The target was the metal binding domain of Ada from Chitinophaga. Its binding site combined a helical face of aromatic, aliphatic and charged side chains with a neighbouring stretch rich in lysine and arginine.

Target sequence: MWYHRDLHWLQLGRLIHQEKITLGGNQSLKIYGTLSCYSGKRMKNANRVFFADEAEAIRNGYRPCAHCRRAAYLNWKLIAGSK

Starting 94-residue minibinder: SVEELRRYARRIERLIKEGDDEGLERTVDEMLRVLESNESFSKEELRTIVRIISSLYELATDKNPYAAIRLAREGGILYERLERASEEEEEENN

Co-folded model of the target and the binder:
């Protein structure tokens, strides 16, 4: 997991280009989604984190975005509701 | 050309300041397509382009993260090309 505030913009670009970063997240809300997710436009850079894949996001306790990861969110909600 | 990219850069700066997110995203896509279709940039031209993109990234990062991420990705690609070009020159001079 990478914090946006700790990455130089060229480091971020290289990681994205090499597909070592494929997802973003909000560390305050513990929500992950696609890098192109519209709801990320209002997120402060201090809250933005990046993940290599969905498994990493889940290991760090993040839930899928209800907008850009709708199917994964519904499955997560079903599991969370049974707890 | 670099001149064409400078014209794109001025348009992108205006779109950021105006808050036109849709126009910004389209114009960034257009600029990136021009960059990717042009494989004949010199090392000095690549340095100039990376500096242009750096300036645009700083303007975009808190206004339109989608555009900022795309600019960063392109910057990473171009910087890797600069690194390779510099390494090749060192090998030729050995």
């Amino acid at each position: 997991m990478w914090y946006h505030r700790d990455l130089h913009w060229l480091q971020l670009g290289r990681l994205i280009h090499q597909e070592k970063i494929t997802l973003g997240g909000n560390q305050s809300l513990k929500i992950y989604g696609t890098l192109s997710c519209y709801s990320g436009k209002r997120m402060k850079n201090a809250n933005r984190v990046f993940f290599a894949d969905e498994a990493e996001a889940i290991r760090n306790g993040y839930r899928p975005c209800a907008h850009c990861r709708r199917a994964a969110y519904l499955n997560w909600k079903l599991i969370a509701g049974s707890k | 050309s670099v001149e064409e990219l400078r014209r794109y850069a001025r348009r992108i700066e205006r779109l950021i300041k105006e808050g036109d997110d849709e126009g910004l995203e389209r114009t960034v896509d257009e600029m990136l397509r021009v960059l990717e279709s042009n494989e004949s940039f010199s090392k000095e031209e690549l340095r100039t382009i990376v500096r242009i993109i750096s300036s645009l990234y700083e303007l975009a990062t808190d206004k339109n993260p989608y555009a900022a991420i795309r600019l960063a990705r392109e910057g990473g690609i171009l910087y890797e090309r600069l690194e390779r070009a510099s390494e090749e020159e060192e090998e030729e001079n050995n």

All structures and outcomes here were computed, and none was measured in a lab. Each trial mutated the working design, meaning the best binder so far, and was compared with it.

Trial 1 changed glutamate 80 to alanine in the binder's fourth helix, where the glutamate formed a salt bridge with the target's Arg14 and a hydrogen bond with Gln18. With this mutation, the binder was expected to bind less tightly, and it was dropped. No reliable bound arrangement emerged, perhaps because alanine was too short and nonpolar to engage this polar edge.

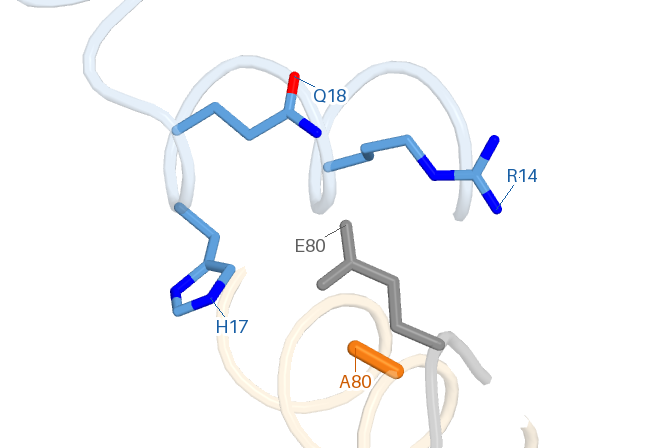
Glutamate 80 to alanine near the target's Arg14, His17 and Gln18, with the old side chain gray, the new one orange and target residues blue. Dashes in these pictures mark polar contacts in a single prediction; some don't hold up in repeat predictions, and the text doesn't count them.

Trial 2 changed threonine 61 to valine in the third helix, removing a hydroxyl from a residue that hydrogen-bonded to the target's Asn45. The valine variant roughly matched the working design in predicted binding and was not kept. Valine only grazed His4, Asn45 and Arg48, suggesting that the hydrogen bond was dispensable when a similar shape remained.

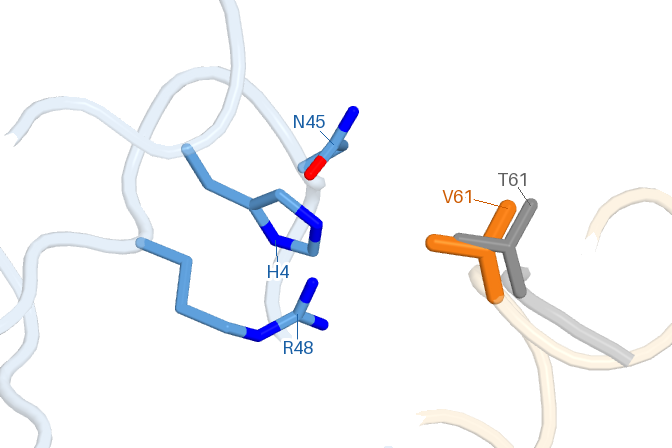
Threonine 61 to valine, with the target's His4, Asn45 and Arg48.

Trial 3 paired serine 54 to valine with alanine 72 to tyrosine. The serine, in the third helix, rested against the target's Trp9, while the alanine, in the fourth, brushed Trp9 and Gly13. The pair ranked far below the working design in predicted binding and was discarded. The binder could not be placed with confidence. Either larger side chain might have crowded the tryptophan.

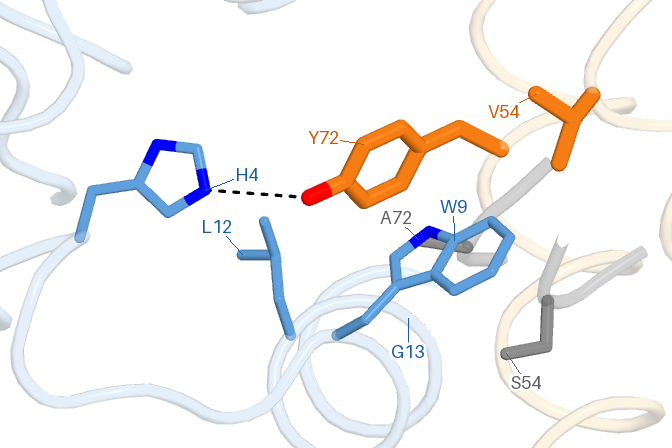
Serine 54 to valine and alanine 72 to tyrosine, with the target's His4, Trp9, Leu12 and Gly13.

Trial 4 combined serine 54 to leucine, again beside the target's Trp9, with glycine 75 to tyrosine, where the fourth helix skimmed Trp9 and Leu10. The thing to know about this pair was that it greatly weakened the modelled interaction, so it was dropped. Again there was no dependable complex. Space around Trp9 seemed limited, though neither mutation was tested alone.

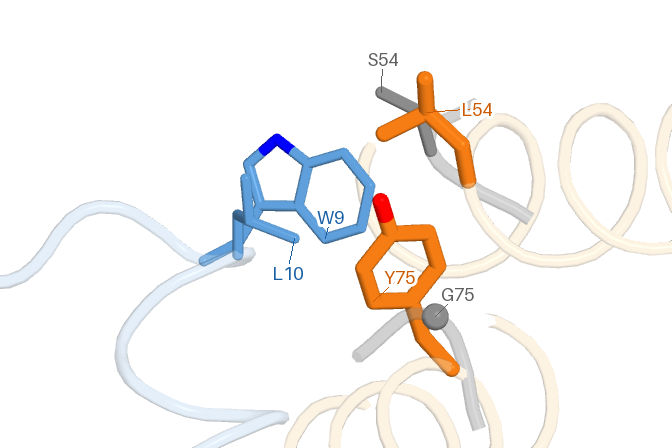
Serine 54 to leucine and glycine 75 to tyrosine, with the target's Trp9 and Leu10.

Trial 5 changed glycine 76 to tyrosine and glutamate 80 to arginine. The glycine lay lightly against the target's Leu10, Gly13 and Arg14, and the glutamate held Arg14 and Gln18. If both changes were made, the prediction went, the binder would bind better, and this became the working design. Tyr76 settled against Gly13, Arg14 and His17, while Arg80 only brushed His17. Elsewhere, the binder's Ser54 gained a hydrogen bond to Trp9, and Ala72 packed against that ring. Since the target's Gly13 had no side chain, the tyrosine plausibly filled a hollow and offset the lost salt bridge, but the two mutations were not separated.

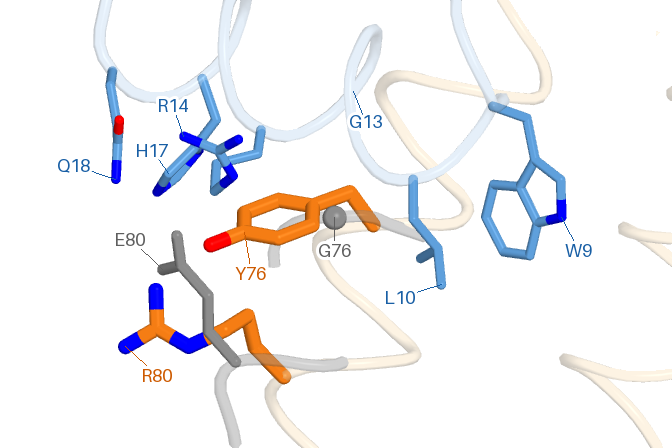
Glycine 76 to tyrosine and glutamate 80 to arginine, with target residues including Gly13, Arg14, His17 and Gln18.

Trial 6 changed proline 65 to glycine at the start of the fourth helix, where the proline now leaned on the target's Asn45. With glycine introduced, the predicted affinity rose, and the mutation was carried forward. Gly65 made a backbone-to-backbone hydrogen bond with Lys41, and the binder's Asp21 gained a salt bridge with Arg42. Proline has no amide hydrogen to donate, so glycine probably helped by supplying one and letting the chains approach closely.

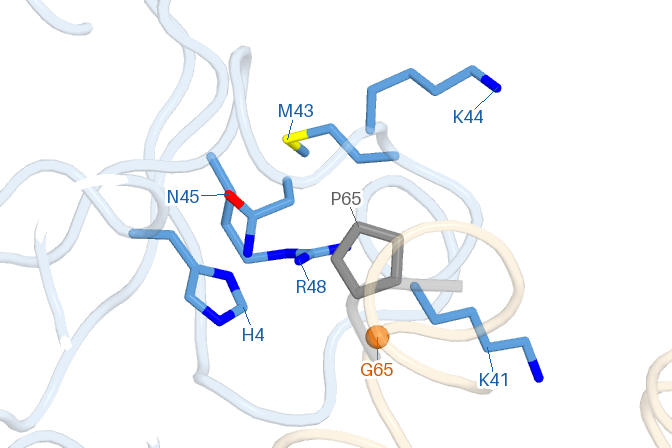
Proline 65 to glycine, with target residues including Lys41, Lys44 and Asn45.

Trial 7 combined aspartate 62 to asparagine with tyrosine 66 to isoleucine. The aspartate, in the loop between the third and fourth helices, lay against the target's Lys44 and hydrogen-bonded to the Asn45 backbone. The tyrosine scarcely reached Ser36. With these mutations, the binder was expected to bind more tightly, and both entered the working design. Asn62 kept the aspartate's contacts, packed against Asn45 and bonded to Lys44 through its own backbone. Ile66 nestled against Ser36, Tyr38 and Lys41. A closer fit at either position could have explained the gain.

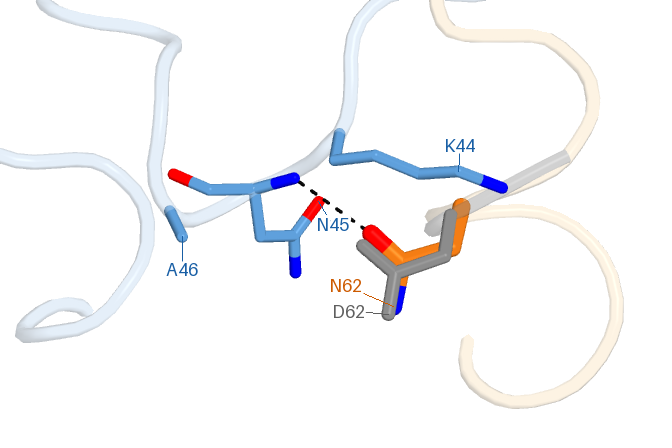
Aspartate 62 to asparagine, with the target's Lys44, Asn45 and Ala46.

Trial 8 changed glutamate 25 to lysine and asparagine 64 to serine. The glutamate, in the second helix, hydrogen-bonded to the target's Tyr38 and formed a salt bridge with Lys41, which the loop asparagine only grazed. This binder underperformed the working design in the prediction and was set aside. Neither new residue held a steady contact, and the binder's Asp21 stopped packing against Lys41. Reversing a charge beside that lysine was a likely cause, although the serine could have contributed.

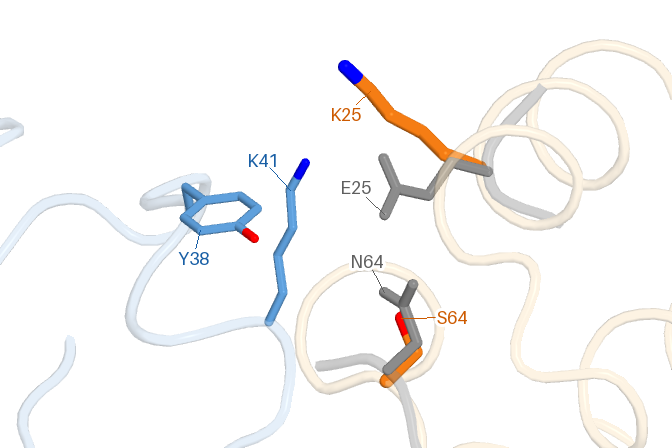
Glutamate 25 to lysine and asparagine 64 to serine, with the target's Tyr38 and Lys41.

Trial 9 paired tyrosine 57 to leucine with alanine 72 to proline. Both original residues packed against the target's Trp9. The third-helix tyrosine also hydrogen-bonded to His4, and the alanine touched Leu12. Predicted binding fell far short of the working design, and the pair was discarded. Both replacements kept their packing partners, but the His4 bond vanished, as did the binder's bonds from Thr61 to Asn45 and Asn62 to Lys44. Losing the tyrosine hydroxyl, straining a helix with proline, or both might have been responsible.

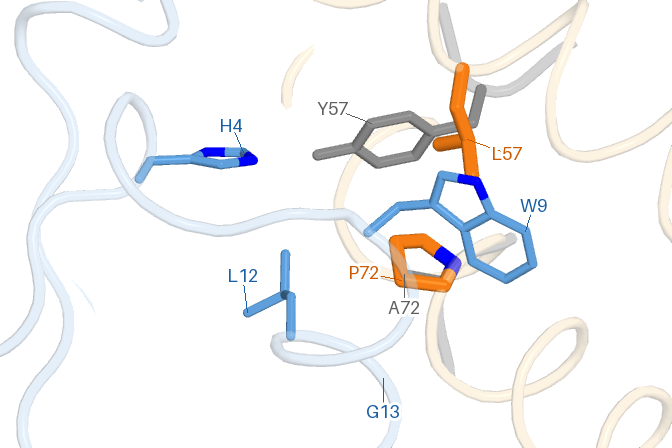
Tyrosine 57 to leucine and alanine 72 to proline, with the target's His4, Trp9, Leu12 and Gly13.

Trial 10 changed asparagine 62 to tyrosine and tyrosine 76 to isoleucine. The asparagine had gripped the target's Lys44 and Asn45, and the tyrosine had covered Gly13, Arg14 and His17. Together these greatly weakened the computed interaction and were not kept. Tyr62 found no lasting partner. Ile76 touched Leu10, Gly13 and Arg14 but missed His17, which the binder's Ile77 also lost. With separate patches disturbed at once, the blame could not be divided.

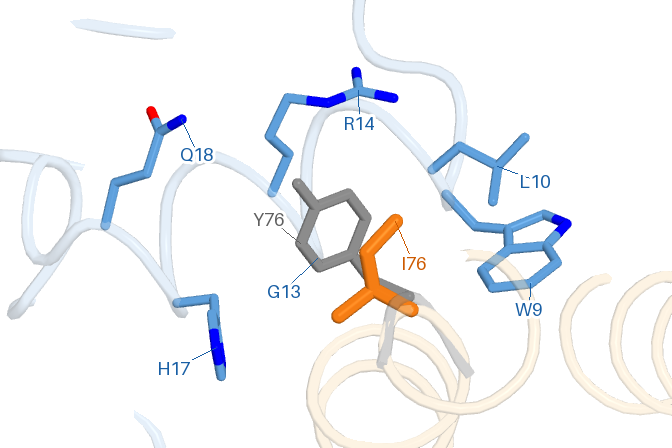
Tyrosine 76 to isoleucine, with target residues including Leu10, Gly13, Arg14 and His17.

Trial 11 made two fourth-helix mutations, glutamate 74 to arginine and tyrosine 79 to glutamate. The original glutamate had no stable target contact, and the tyrosine lay on the target's Leu10. Given both changes, the binder was predicted to bind about equally well, so the working design stayed. Arg74 remained unengaged and Glu79 still touched Leu10, possibly through the nonpolar stem of its side chain.

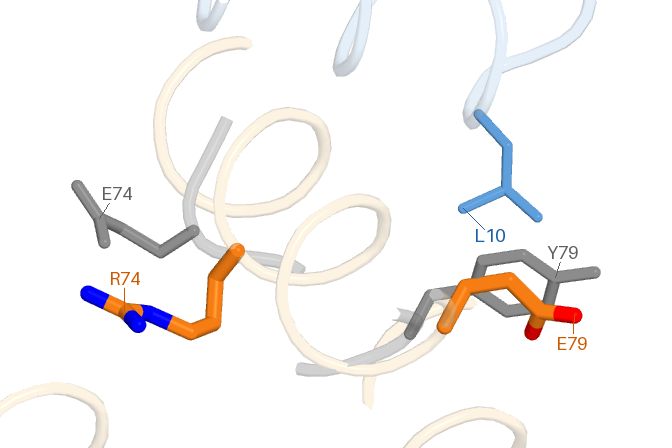
Tyrosine 79 to glutamate and glutamate 74 to arginine, with the target's Leu10.

Trial 12 combined serine 54 to alanine with asparagine 64 to glutamine. The serine packed against and hydrogen-bonded to the target's Trp9, and the asparagine brushed Lys41. With these introduced, predicted affinity held roughly steady, and neither was adopted. Ala54 kept the packing, while Gln64 skimmed Lys41 and Arg42. Alongside the valine and leucine trials, this suggested that small size mattered more at position 54 than a hydroxyl. The salt bridge from the binder's Glu25 to Lys41 also disappeared, with no evident net cost.

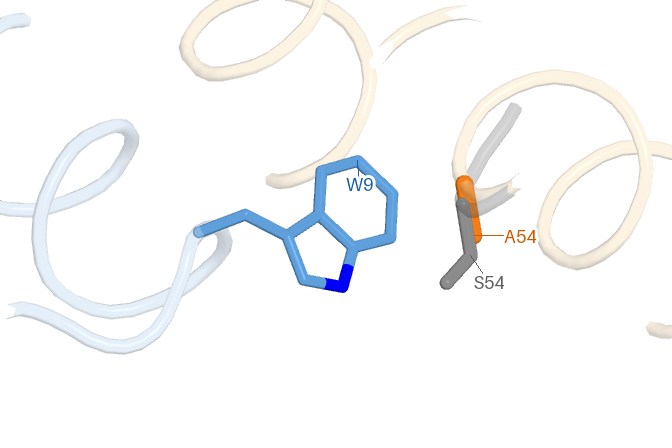
Serine 54 to alanine, with the target's Trp9.

Trial 13 changed lysine 63 to arginine, at a loop position in faint contact with the target's Lys41 and Arg42. With arginine, the binder was expected to bind about as tightly, and lysine was retained. The contacts stayed faint, as seemed reasonable for swapping one long, positive side chain for another.

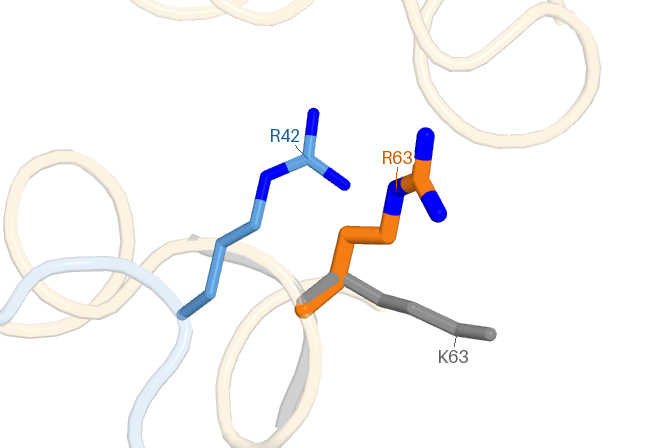
Lysine 63 to arginine, with the target's Arg42.

Trial 14 paired glycine 19 to arginine, in a loop that grazed the target's Arg42, with threonine 61 to valine, at the residue that bonded to and packed against Asn45. This binder roughly matched the working design in predicted binding and was not carried forward. Val61 again made only glancing contacts. Arg19 sat near the like-charged Arg42, but a flexible side chain at the rim could perhaps tolerate that.

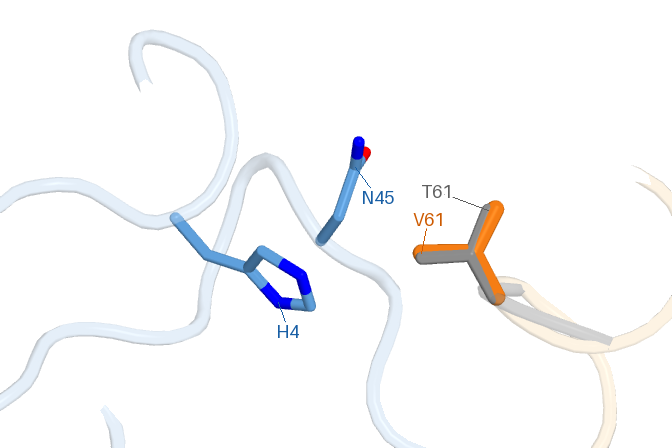
Threonine 61 to valine, with the target's His4 and Asn45.

Trial 15 changed glutamate 91 to glycine near the binder's C-terminus, where it had no regular contact with the target. The variant stood about level with the working design in predicted binding and was left behind. Glycine made no steady contact either, so the position probably lay too far away to matter.

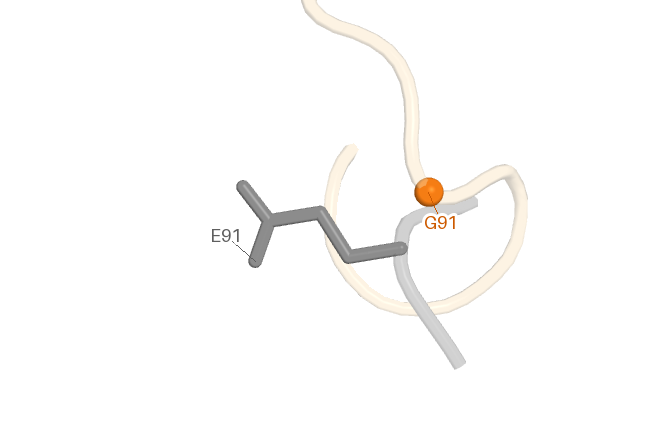
Glutamate 91 to glycine, with no target residue close enough to draw.

Trial 16 combined threonine 61 to proline with leucine 71 to arginine. The threonine engaged the target's Asn45, and the fourth-helix leucine just reached Trp9. This pair sharply weakened the predicted interaction and was dropped. No trustworthy binding arrangement was found. Since valine had been tolerated at 61, proline's backbone constraints or a new charge at 71 seemed likelier causes than the missing hydroxyl.

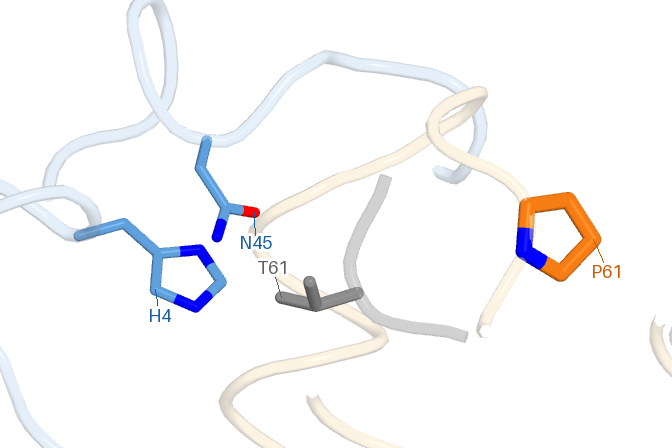
Threonine 61 to proline, laid onto the earlier design's pose, with the target's His4 and Asn45.

Trial 17 changed valine 50 to alanine and lysine 63 to tyrosine. The valine, in the third helix, packed against the target's Trp9, while the lysine skimmed Lys41 and Arg42. If both were changed, the binder was predicted to bind worse, so neither was kept. Tyr63 lay against Arg42 and bonded to it through its own backbone, but Ala50 hardly reached Trp9, and the binder's Ser54 lost its bond to that ring. Thinner packing around the tryptophan may have outweighed the new loop contacts.

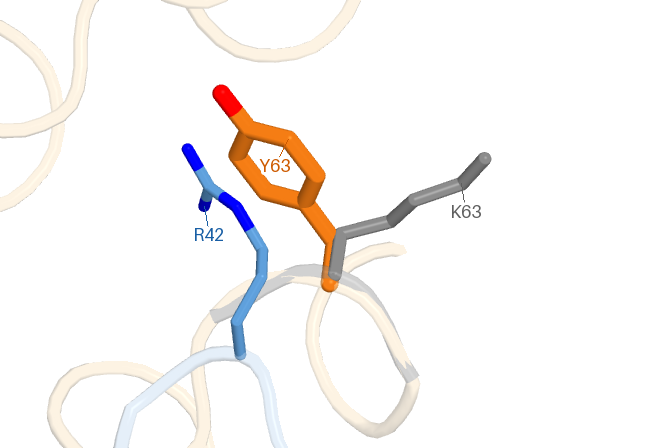
Lysine 63 to tyrosine, with the target's Arg42.

Trial 18 paired lysine 63 to arginine with asparagine 64 to phenylalanine. Both loop residues had brushed the target's Lys41, and the lysine also Arg42. With the pair introduced, predicted affinity fell, and the working design stayed. Both replacements made only marginal contact, while the binder's Asn62 lost its hold on Lys44, though it gained a backbone bond with Asn45. Arginine alone had been neutral, which pointed to phenylalanine, perhaps through a shift in the loop.

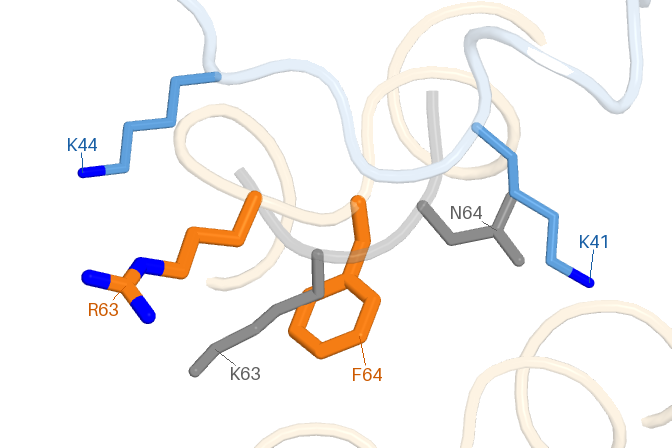
Lysine 63 to arginine and asparagine 64 to phenylalanine, with the target's Lys41 and Lys44.

Trial 19 changed tyrosine 79 to glutamate on its own, at the contact with the target's Leu10. With this mutation, the binder was expected to bind about as tightly, and it was not adopted. Glu79 kept the contact while others came and went elsewhere, suggesting that no aromatic ring was needed here.

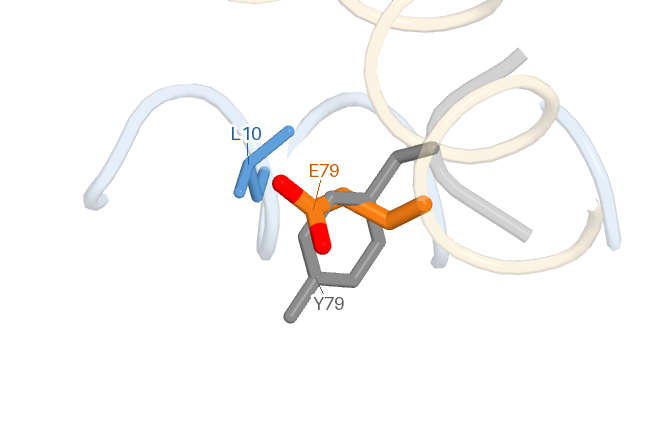
Tyrosine 79 to glutamate, with the target's Leu10.

The best design overall came from trial 7. It carried aspartate 62 to asparagine, proline 65 to glycine, tyrosine 66 to isoleucine, glycine 76 to tyrosine and glutamate 80 to arginine. Its predicted binding was far better than the starting design's, and its interface was modelled with confidence.

Final sequence: SVEELRRYARRIERLIKEGDDEGLERTVDEMLRVLESNESFSKEELRTIVRIISSLYELATNKNGIAAIRLAREGYILYRRLERASEEEEEENN

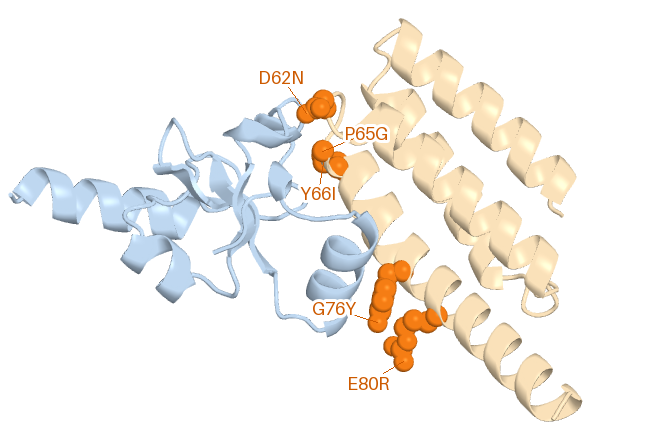
The whole final complex, with the target pale blue, the binder pale orange and side chains that differ from the start as orange spheres.

On the target's helical face, the predictions favored enclosing Trp9 with the binder's hydrophobic Val50 and Ile53, small residues at 54 and 72, and Tyr57, which also reached His4. They favored a broad aromatic at 76 over the target's Gly13, Arg14 and His17, accompanied by a long polar side chain at 80. Along the target's basic stretch, they favored glycine at 65 for backbone bonding, asparagine at 62, a branched hydrophobic residue at 66, and acidic residues at 21 and 25 facing Lys41 and Arg42. Binder positions 74, 79 and 91 looked permissive, as did conservative swaps at 61 and 63.

The predictions argued against alanine at 80 before Tyr76 was present. Less certainly, because these mutations came in pairs, they disfavored extra bulk or lost packing around the target's Trp9, proline at binder positions 61 or 72, a positive charge at 25, and large aromatics at 62 or 64.